# Nanobody design against a bacterial lipoyl-binding domain

The target was a bacterial lipoyl-binding domain-containing protein.

Target sequence: MSEQIELQTSGNMWKVLVKVGDTVTQGQDLFIMEVMKMEVPHQAGISGTVVEVNVKEGEEGLDAGMIAIVIE

Starting nanobody, numbered sequentially along the chain: QVQLQESGGGLVQAGGSLRLSCAASGSNSTIYIMGWYRQAPGKEREFVATINLPGNTNYADSVKGRFTISRDNAKNTVYLQMNSLKPEDTAVYYCAVVVLYNGSFSDLQEYWGQGTQVTVSS

Backbone model:
């Protein structure tokens, strides 16, 4: 089972909390975006292993719909 | 689908006050962030103020001390109290929200209002 975590809003990437190879659990924060000047965490929908991280801390102007993290 | 209706705009003399309101309707989902942006003619839209569900606020430097954002969660309404208005505050003011579906940061959506004009005369 896999999940592709796409950005739900546009905004800036404030923190990335995982790296490729990490084991995560359902509901675990994966990254925190700055949206409308507020912190908005994005969470894993499933448990698994992070196999892709396509965002980095400090990236600005990110668009909704981009695939940020893949969990397998 | 959430719909946003701004109100409270108008013409006011410099030094005066206005209170903007933005009511959100059409969803039983949690409205996590509510905020205001503005756009003057020929300029890019700029951030004014935001407030999140716990009550934390942020303001643009240009409005700190003069504007106060607040929200009424029972009415799903955000307010912007604008005091000590200057001609430079003249703009269309837009309400924006971020909604959490199912109370989840895994399922969110951003919505924007149509805008309300604020004109501050000297």
């Amino acid at each position: 089972m896999s999940e592709q975590i796409e950005l739900q809003t546009s905004g800036n990437m404030w923190k990335v909390l995982v790296k490729v190879g990490d084991t995560v659990t359902q509901g675990q924060d994966l990254f925190i975006m700055e949206v409308m000047k507020m912190e908005v965490p994005h969470q894993a929908g499933i448990s698994g292993t992070v196999v892709e991280v396509n965002v980095k801390e400090g990236e600005e102007g990110l668009d909704a719909g981009m695939i940020a993290i893949v969990i397998e | 689908q959430v719909q946003l209706q701004e109100s409270g705009g108008g013409l006011v003399q410099a030094g005066g006050s206005l209170r903007l309101s933005c009511a959100a309707s059409g969803s039983n989902s949690t409205i996590y962030i509510m905020g205001w942006y503005r756009q003057a003619p020929g300029k890019e839209r700029e951030f004014v103020a935001t407030i999140n569900l716990p009550g934390n606020t942020n303001y643009a430097d240009s409005v700190k001390g003069r504007f106060t954002i607040s929200r009424d969660n029972a009415k799903n309404t955000v307010y912007l109290q604008m005091n000590s208005l200057k001609p430079e505050d003249t703009a269309v003011y837009y309400c924006a929200v971020v909604v959490l579906y199912n109370g989840s940061f895994s399922d969110l959506q951003e919505y924007w209002g149509q805008g309300t004009q604020v004109t501050v005369s000297s």

Nothing was tested at the bench, so all structures and effects on binding are computed predictions.

## The CDR loops along target M36 to Q43

The first mutant, Y32K+S106T, underperformed the starting design in silico. In the binder, Y32 of CDR1 had grazed target E39, while S106 of CDR3 had hydrogen-bonded to the backbone of target Q43. Lysine might seem a natural partner for glutamate, but the mutant could not be placed reliably on the target, and the two edits could not be judged separately.

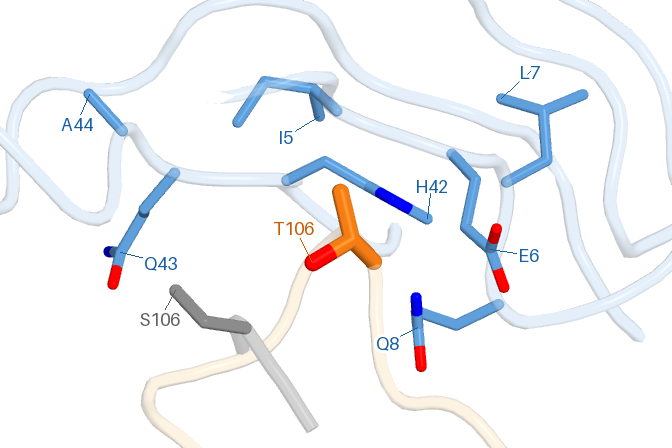
S106T overlaid on the earlier pose near target Q8, H42, Q43 and A44, with the old side chain gray, the new one orange and target residues blue. Throughout, dashed lines are the polar contacts of just the one model drawn; the discussion ignores those that don't recur across predictions.

G35L also underperformed in silico. This CDR1 glycine had lain just within reach of target M36, and leucine left the pose uncertain. Because glycine has no side chain, it may have been providing room that the methionine needed.

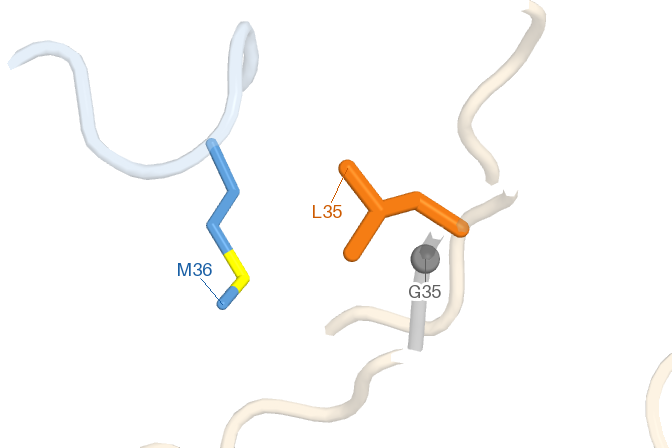
G35L beside target M36.

With G35Q+N58L, the starting design again remained the incumbent, as the mutant underperformed in silico. Glutamine added bulk near target M36, while leucine removed a CDR2 amide that had hydrogen-bonded to the backbone of target K37. No dependable complex emerged, though crowding at binder position 35 would fit the previous result.

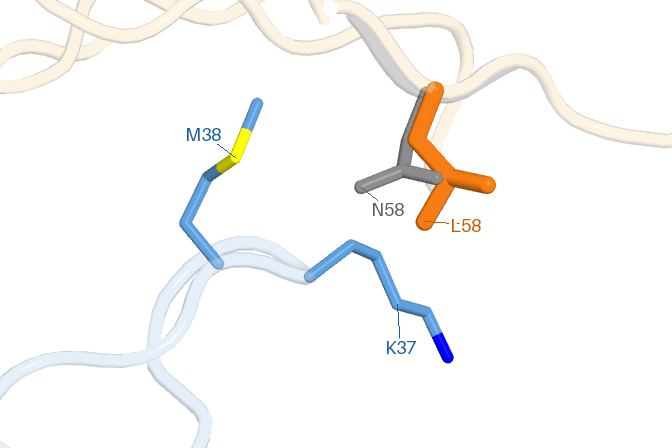
N58L overlaid on the earlier pose near target K37 and M38.

The CDR1 edit I33S underperformed in silico. Isoleucine had rested against both M36 and M38 of the target, and with serine the binding mode became uncertain. A small polar side chain was probably poor cover for the hydrophobic methionines.

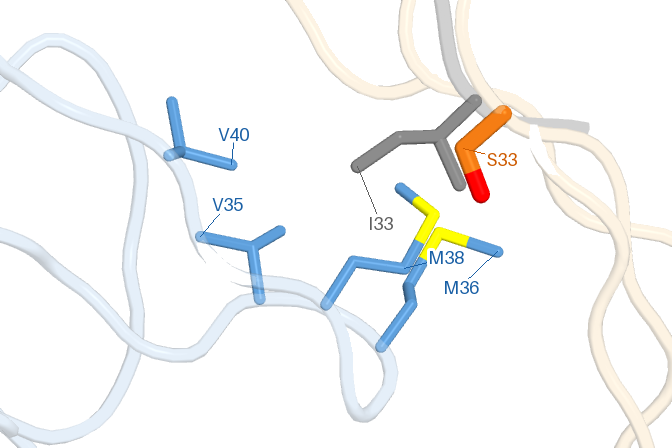
I33S among target V35, M36, M38 and V40.

F105V, in CDR3, likewise underperformed in silico. The phenylalanine ring had lain across target V40, P41 and Q43, whereas the valine mutant had no reliable pose. Valine is hydrophobic too, but it probably lacked the reach to span this stretch of strand.

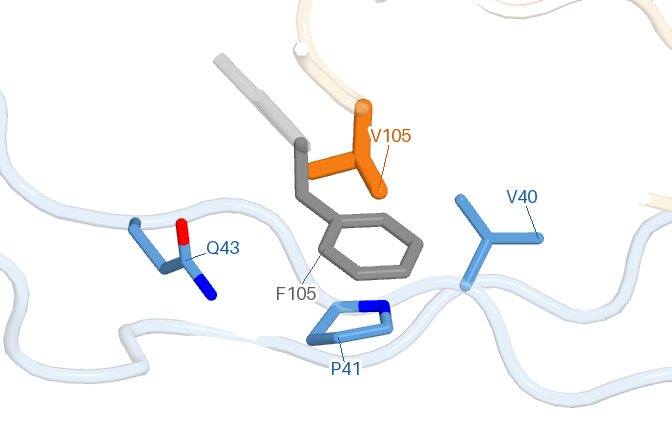
F105V beside target V40, P41 and Q43.

The pair G35D+T57S underperformed the incumbent in silico and gave no trustworthy complex. Binder T57, in CDR2, had only brushed target M38. Aspartate at binder position 35 brought both bulk and charge toward target M36, making it the likelier cause, although it was not tested alone.

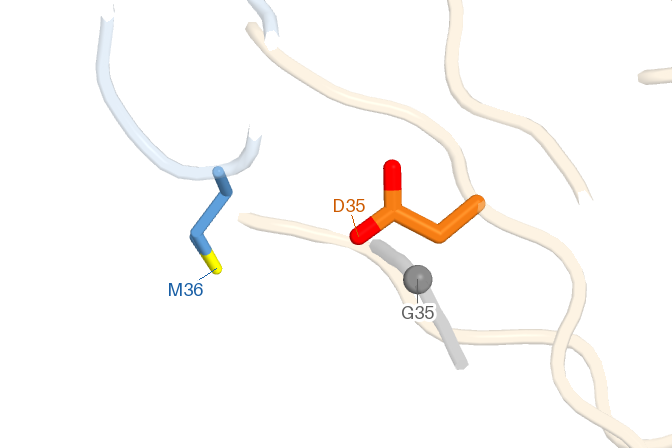
G35D beside target M36.

Enlarging two CDR3 residues through F105W+L108Y produced a mutant that underperformed in silico. Binder F105 had covered target V40, P41 and Q43, and L108 had leaned on target Q8 and T9. The larger side chains yielded no convincing pose, perhaps because one or both did not fit.

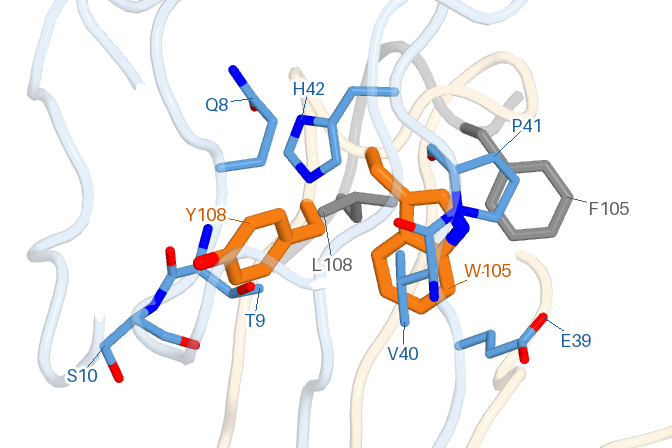
F105W+L108Y overlaid on the earlier pose near target Q8 to S10 and E39 to H42.

V98Y underperformed in silico as well. This CDR3 valine had been among the residues surrounding target M36, and tyrosine left the complex poorly defined. As at binder position 35, the space around the methionine seemed intolerant of added bulk.

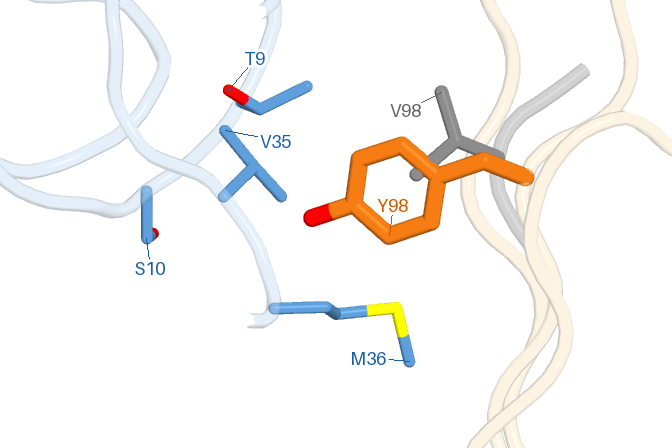
V98Y near target T9, S10, V35 and M36.

## CDR3 between the target's Q8 loop and H42 strand

T57F+Q109W outperformed the starting design in silico and became the incumbent. Binder F57 only skimmed target M38, as threonine had, but W109 in CDR3 settled against target Q8, where glutamine had made no lasting contact. Nearby, binder L108 traded target Q8 for H42, S106 lay against target Q43, and F105 gained a main-chain hydrogen bond with Q43. Binder N58 lost its close fit against target K37. The changes suggested that the broad tryptophan ring had helped reseat CDR3, but neither edit was isolated.

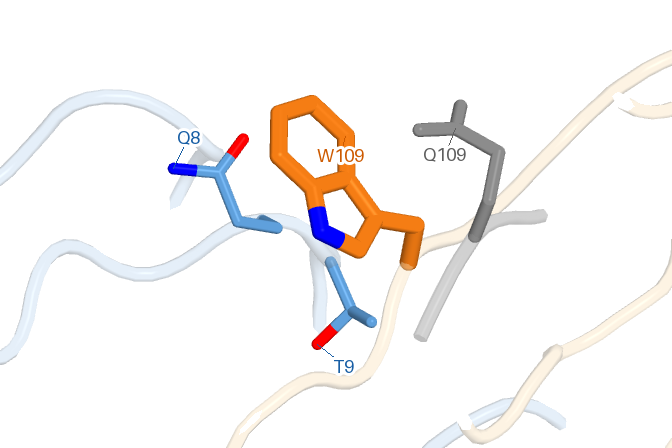
Q109W beside target Q8 and T9.

L108S underperformed the new incumbent in silico. Leucine had pressed against target H42, whereas serine made only glancing contact with Q8, T9, V40 and H42. Binder V98 gained contact with target M36, but F105 and S106 lost their hold on target Q43, including the main-chain hydrogen bond. A nonpolar side chain at position 108 apparently helped steady this part of the loop.

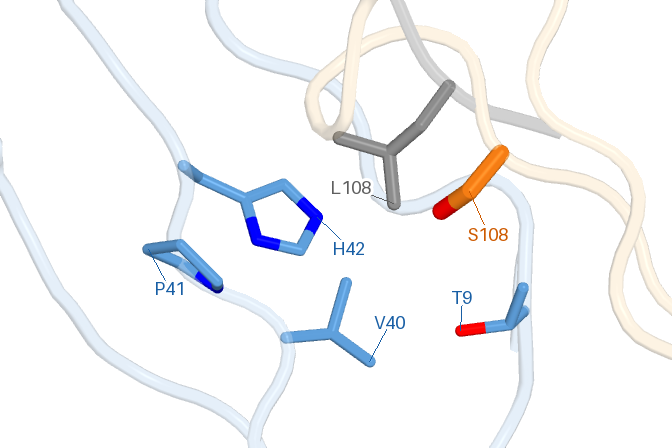
L108S among target T9, V40, P41 and H42.

The CDR3 edit E110Q outperformed the incumbent in silico and was carried forward. Glutamate and glutamine behaved alike: each formed a main-chain hydrogen bond with target Q8, rested on T9, and hydrogen-bonded to the backbone and side chain of S10. Elsewhere, binder V98 drew closer to target M36. The contacts explained little, but a neutral amide may have been easier than a carboxylate to shield from water, particularly against an acidic target.

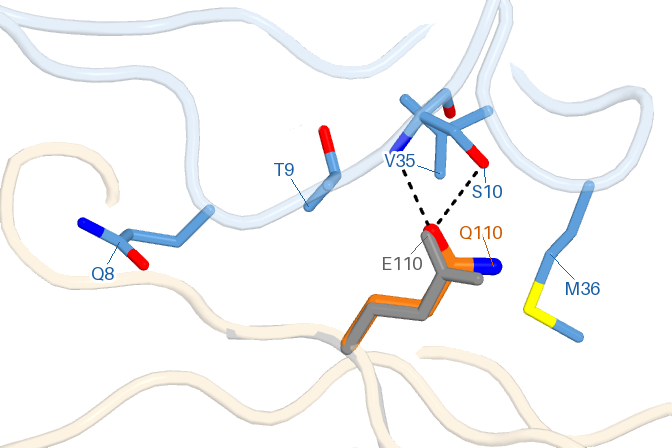
E110Q near target Q8, T9, S10, V35 and M36.

With V97W, also in CDR3, the mutant underperformed in silico. Tryptophan made no more than the faint contact with target M36 that valine had. Meanwhile, binder T50 loosened from target M38 and V98 from target M36, suggesting that the large ring disturbed its neighbors and offered nothing in return.

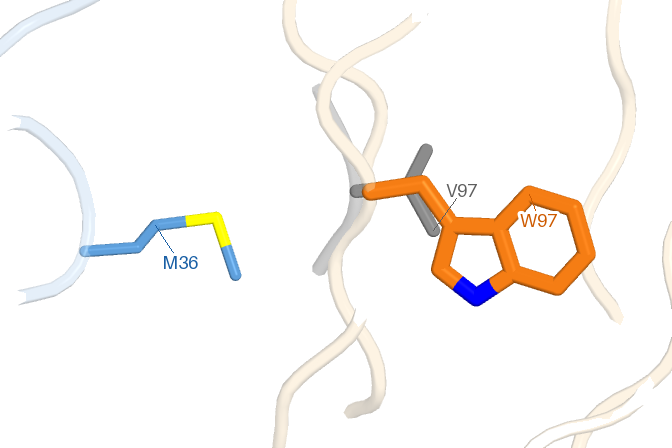
V97W near target M36.

S106T, this time alone, matched the incumbent in silico and was not kept. Threonine preserved serine's contact with target Q43 and extended to G45, while binder L108 reached target V40. These additions brought no clear predicted benefit. The result pointed to Y32K as the likelier problem in the first mutant, although the background had since changed.

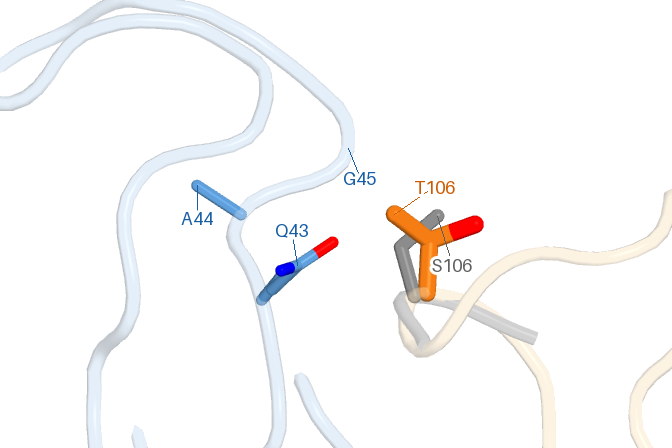
S106T beside target Q43, A44 and G45.

## CDR2 and CDR3 around target K37 and H42

T50R underperformed by a wide margin in silico. This CDR2 threonine had hydrogen-bonded to the backbone of target M36 and nestled against M38. Arginine left no credible pose, probably because a long, charged side chain could not be accommodated so close to the methionines and target K37.

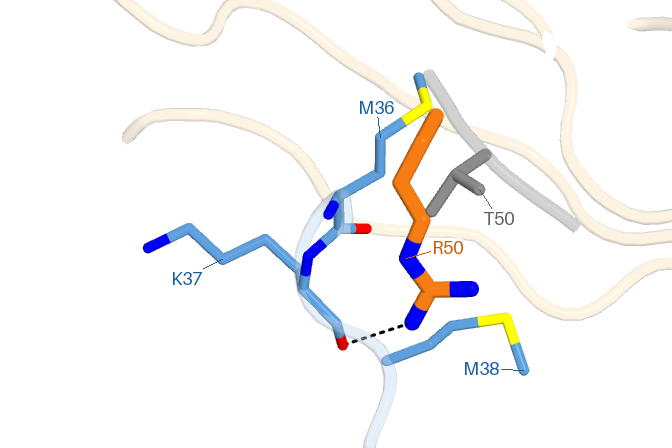
T50R beside target M36, K37 and M38.

N58D+F105N also underperformed heavily in silico. Binder D58 lost asparagine's hydrogen bond to the backbone of target K37 and formed no stable salt bridge with that lysine. N105 merely brushed target Q43, giving up the ring's coverage of V40 and P41 and the main-chain bond to Q43. The loss spread along CDR3, as S106 left target Q43, L108 left H42, and Q110 lost its main-chain bond to Q8. This fitted an anchoring role for F105, though N58D may have contributed.

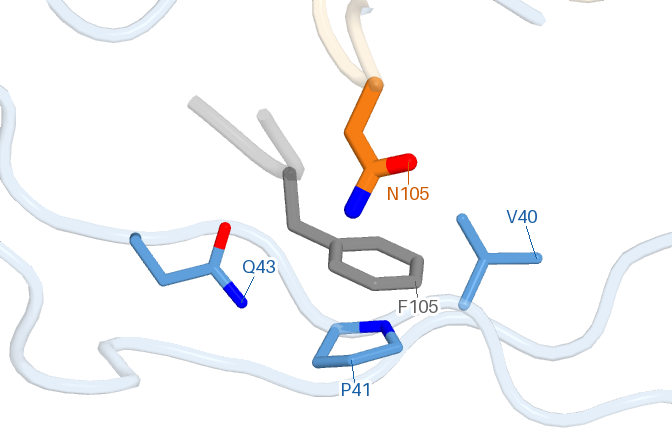
F105N beside target V40, P41 and Q43.

L108V outperformed the incumbent by a large margin in silico and replaced it. Leucine had by then been touching target T9 and H42; valine kept only H42, while binder V98 gained contact with target V35. So modest a change in contacts did not fully explain the gain. Taken with L108S, it suggested that the site preferred a compact but still hydrophobic residue, which might let CDR3 sit closer.

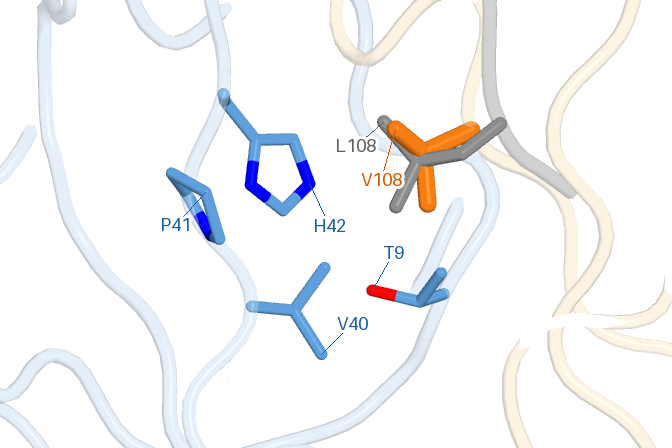
L108V among target T9, V40, P41 and H42.

N58I performed on a par with the incumbent in silico, and asparagine was retained. Isoleucine exchanged the hydrogen bond to the backbone of target K37 for nonpolar contact with K37 and M38. That bond was therefore apparently replaceable, at least by a side chain that could lie against these residues.

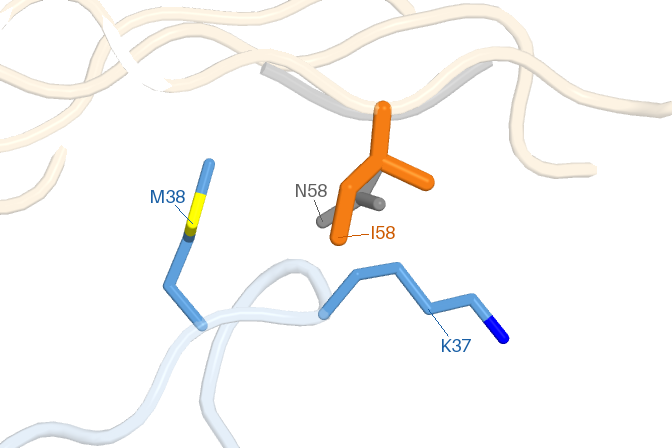
N58I beside target K37 and M38.

T50V+V108L underperformed sharply in silico. Binder V50 sat against target M36 and M38 but lacked threonine's hydroxyl for bonding to the M36 backbone, while L108 touched target V40 as well as H42. Binder Q110 gained contact with target M36, yet the main-chain bonds from F105 to target Q43 and from Q110 to target Q8 disappeared, as did the contact of V98 with target V35. Since V108L reversed a large gain, it could account for much of the decline, leaving the cost of T50V unknown.

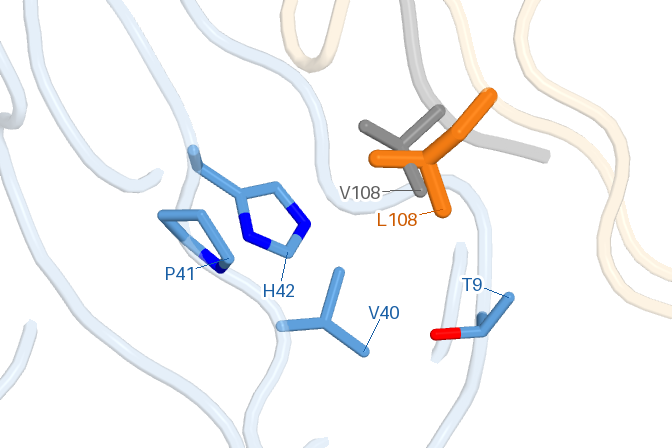
V108L among target T9, V40, P41 and H42.

## What the target wants from a binder

The best design carried T57F+L108V+Q109W+E110Q. It far outperformed the starting nanobody in silico, and its interface was predicted with confidence.

Final sequence: QVQLQESGGGLVQAGGSLRLSCAASGSNSTIYIMGWYRQAPGKEREFVATINLPGNFNYADSVKGRFTISRDNAKNTVYLQMNSLKPEDTAVYYCAVVVLYNGSFSDVWQYWGQGTQVTVSS

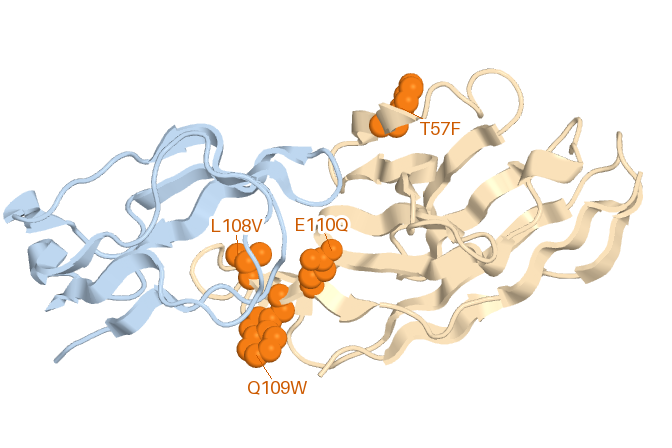
The final complex, with the target pale blue, the binder pale orange and side chains that differ from the start shown as orange spheres.

The predictions favored a snug, largely nonpolar cradle for target M36 and M38. Binder I33, Y37, A96 and V98 surrounded M36, while I33, T50, N52 and N56 met M38, and framework F47 supported target K37. Glycine was preferred at binder position 35 and threonine, with its bond to the target backbone, at 50. Position 58 accepted either an amide or isoleucine.

In CDR3, the predictions favored phenylalanine at 105 across target V40, P41 and Q43, serine or threonine at 106, and compact valine at 108 against target H42. At the target's Q8 to S10 loop, they favored neutral glutamine at 110 and tryptophan at 109, the latter tested only together with F57. Main-chain hydrogen bonds to target Q8 and Q43 accompanied the best designs.

The changes to avoid, by these predictions, were added bulk at binder positions 35, 97 and 98, arginine at 50, serine at 33 or 108, and a smaller side chain at 105. Extra contacts alone did not reliably improve predicted binding, whereas side chains sized to keep both the methionine cradle and the CDR3 backbone seated fared best.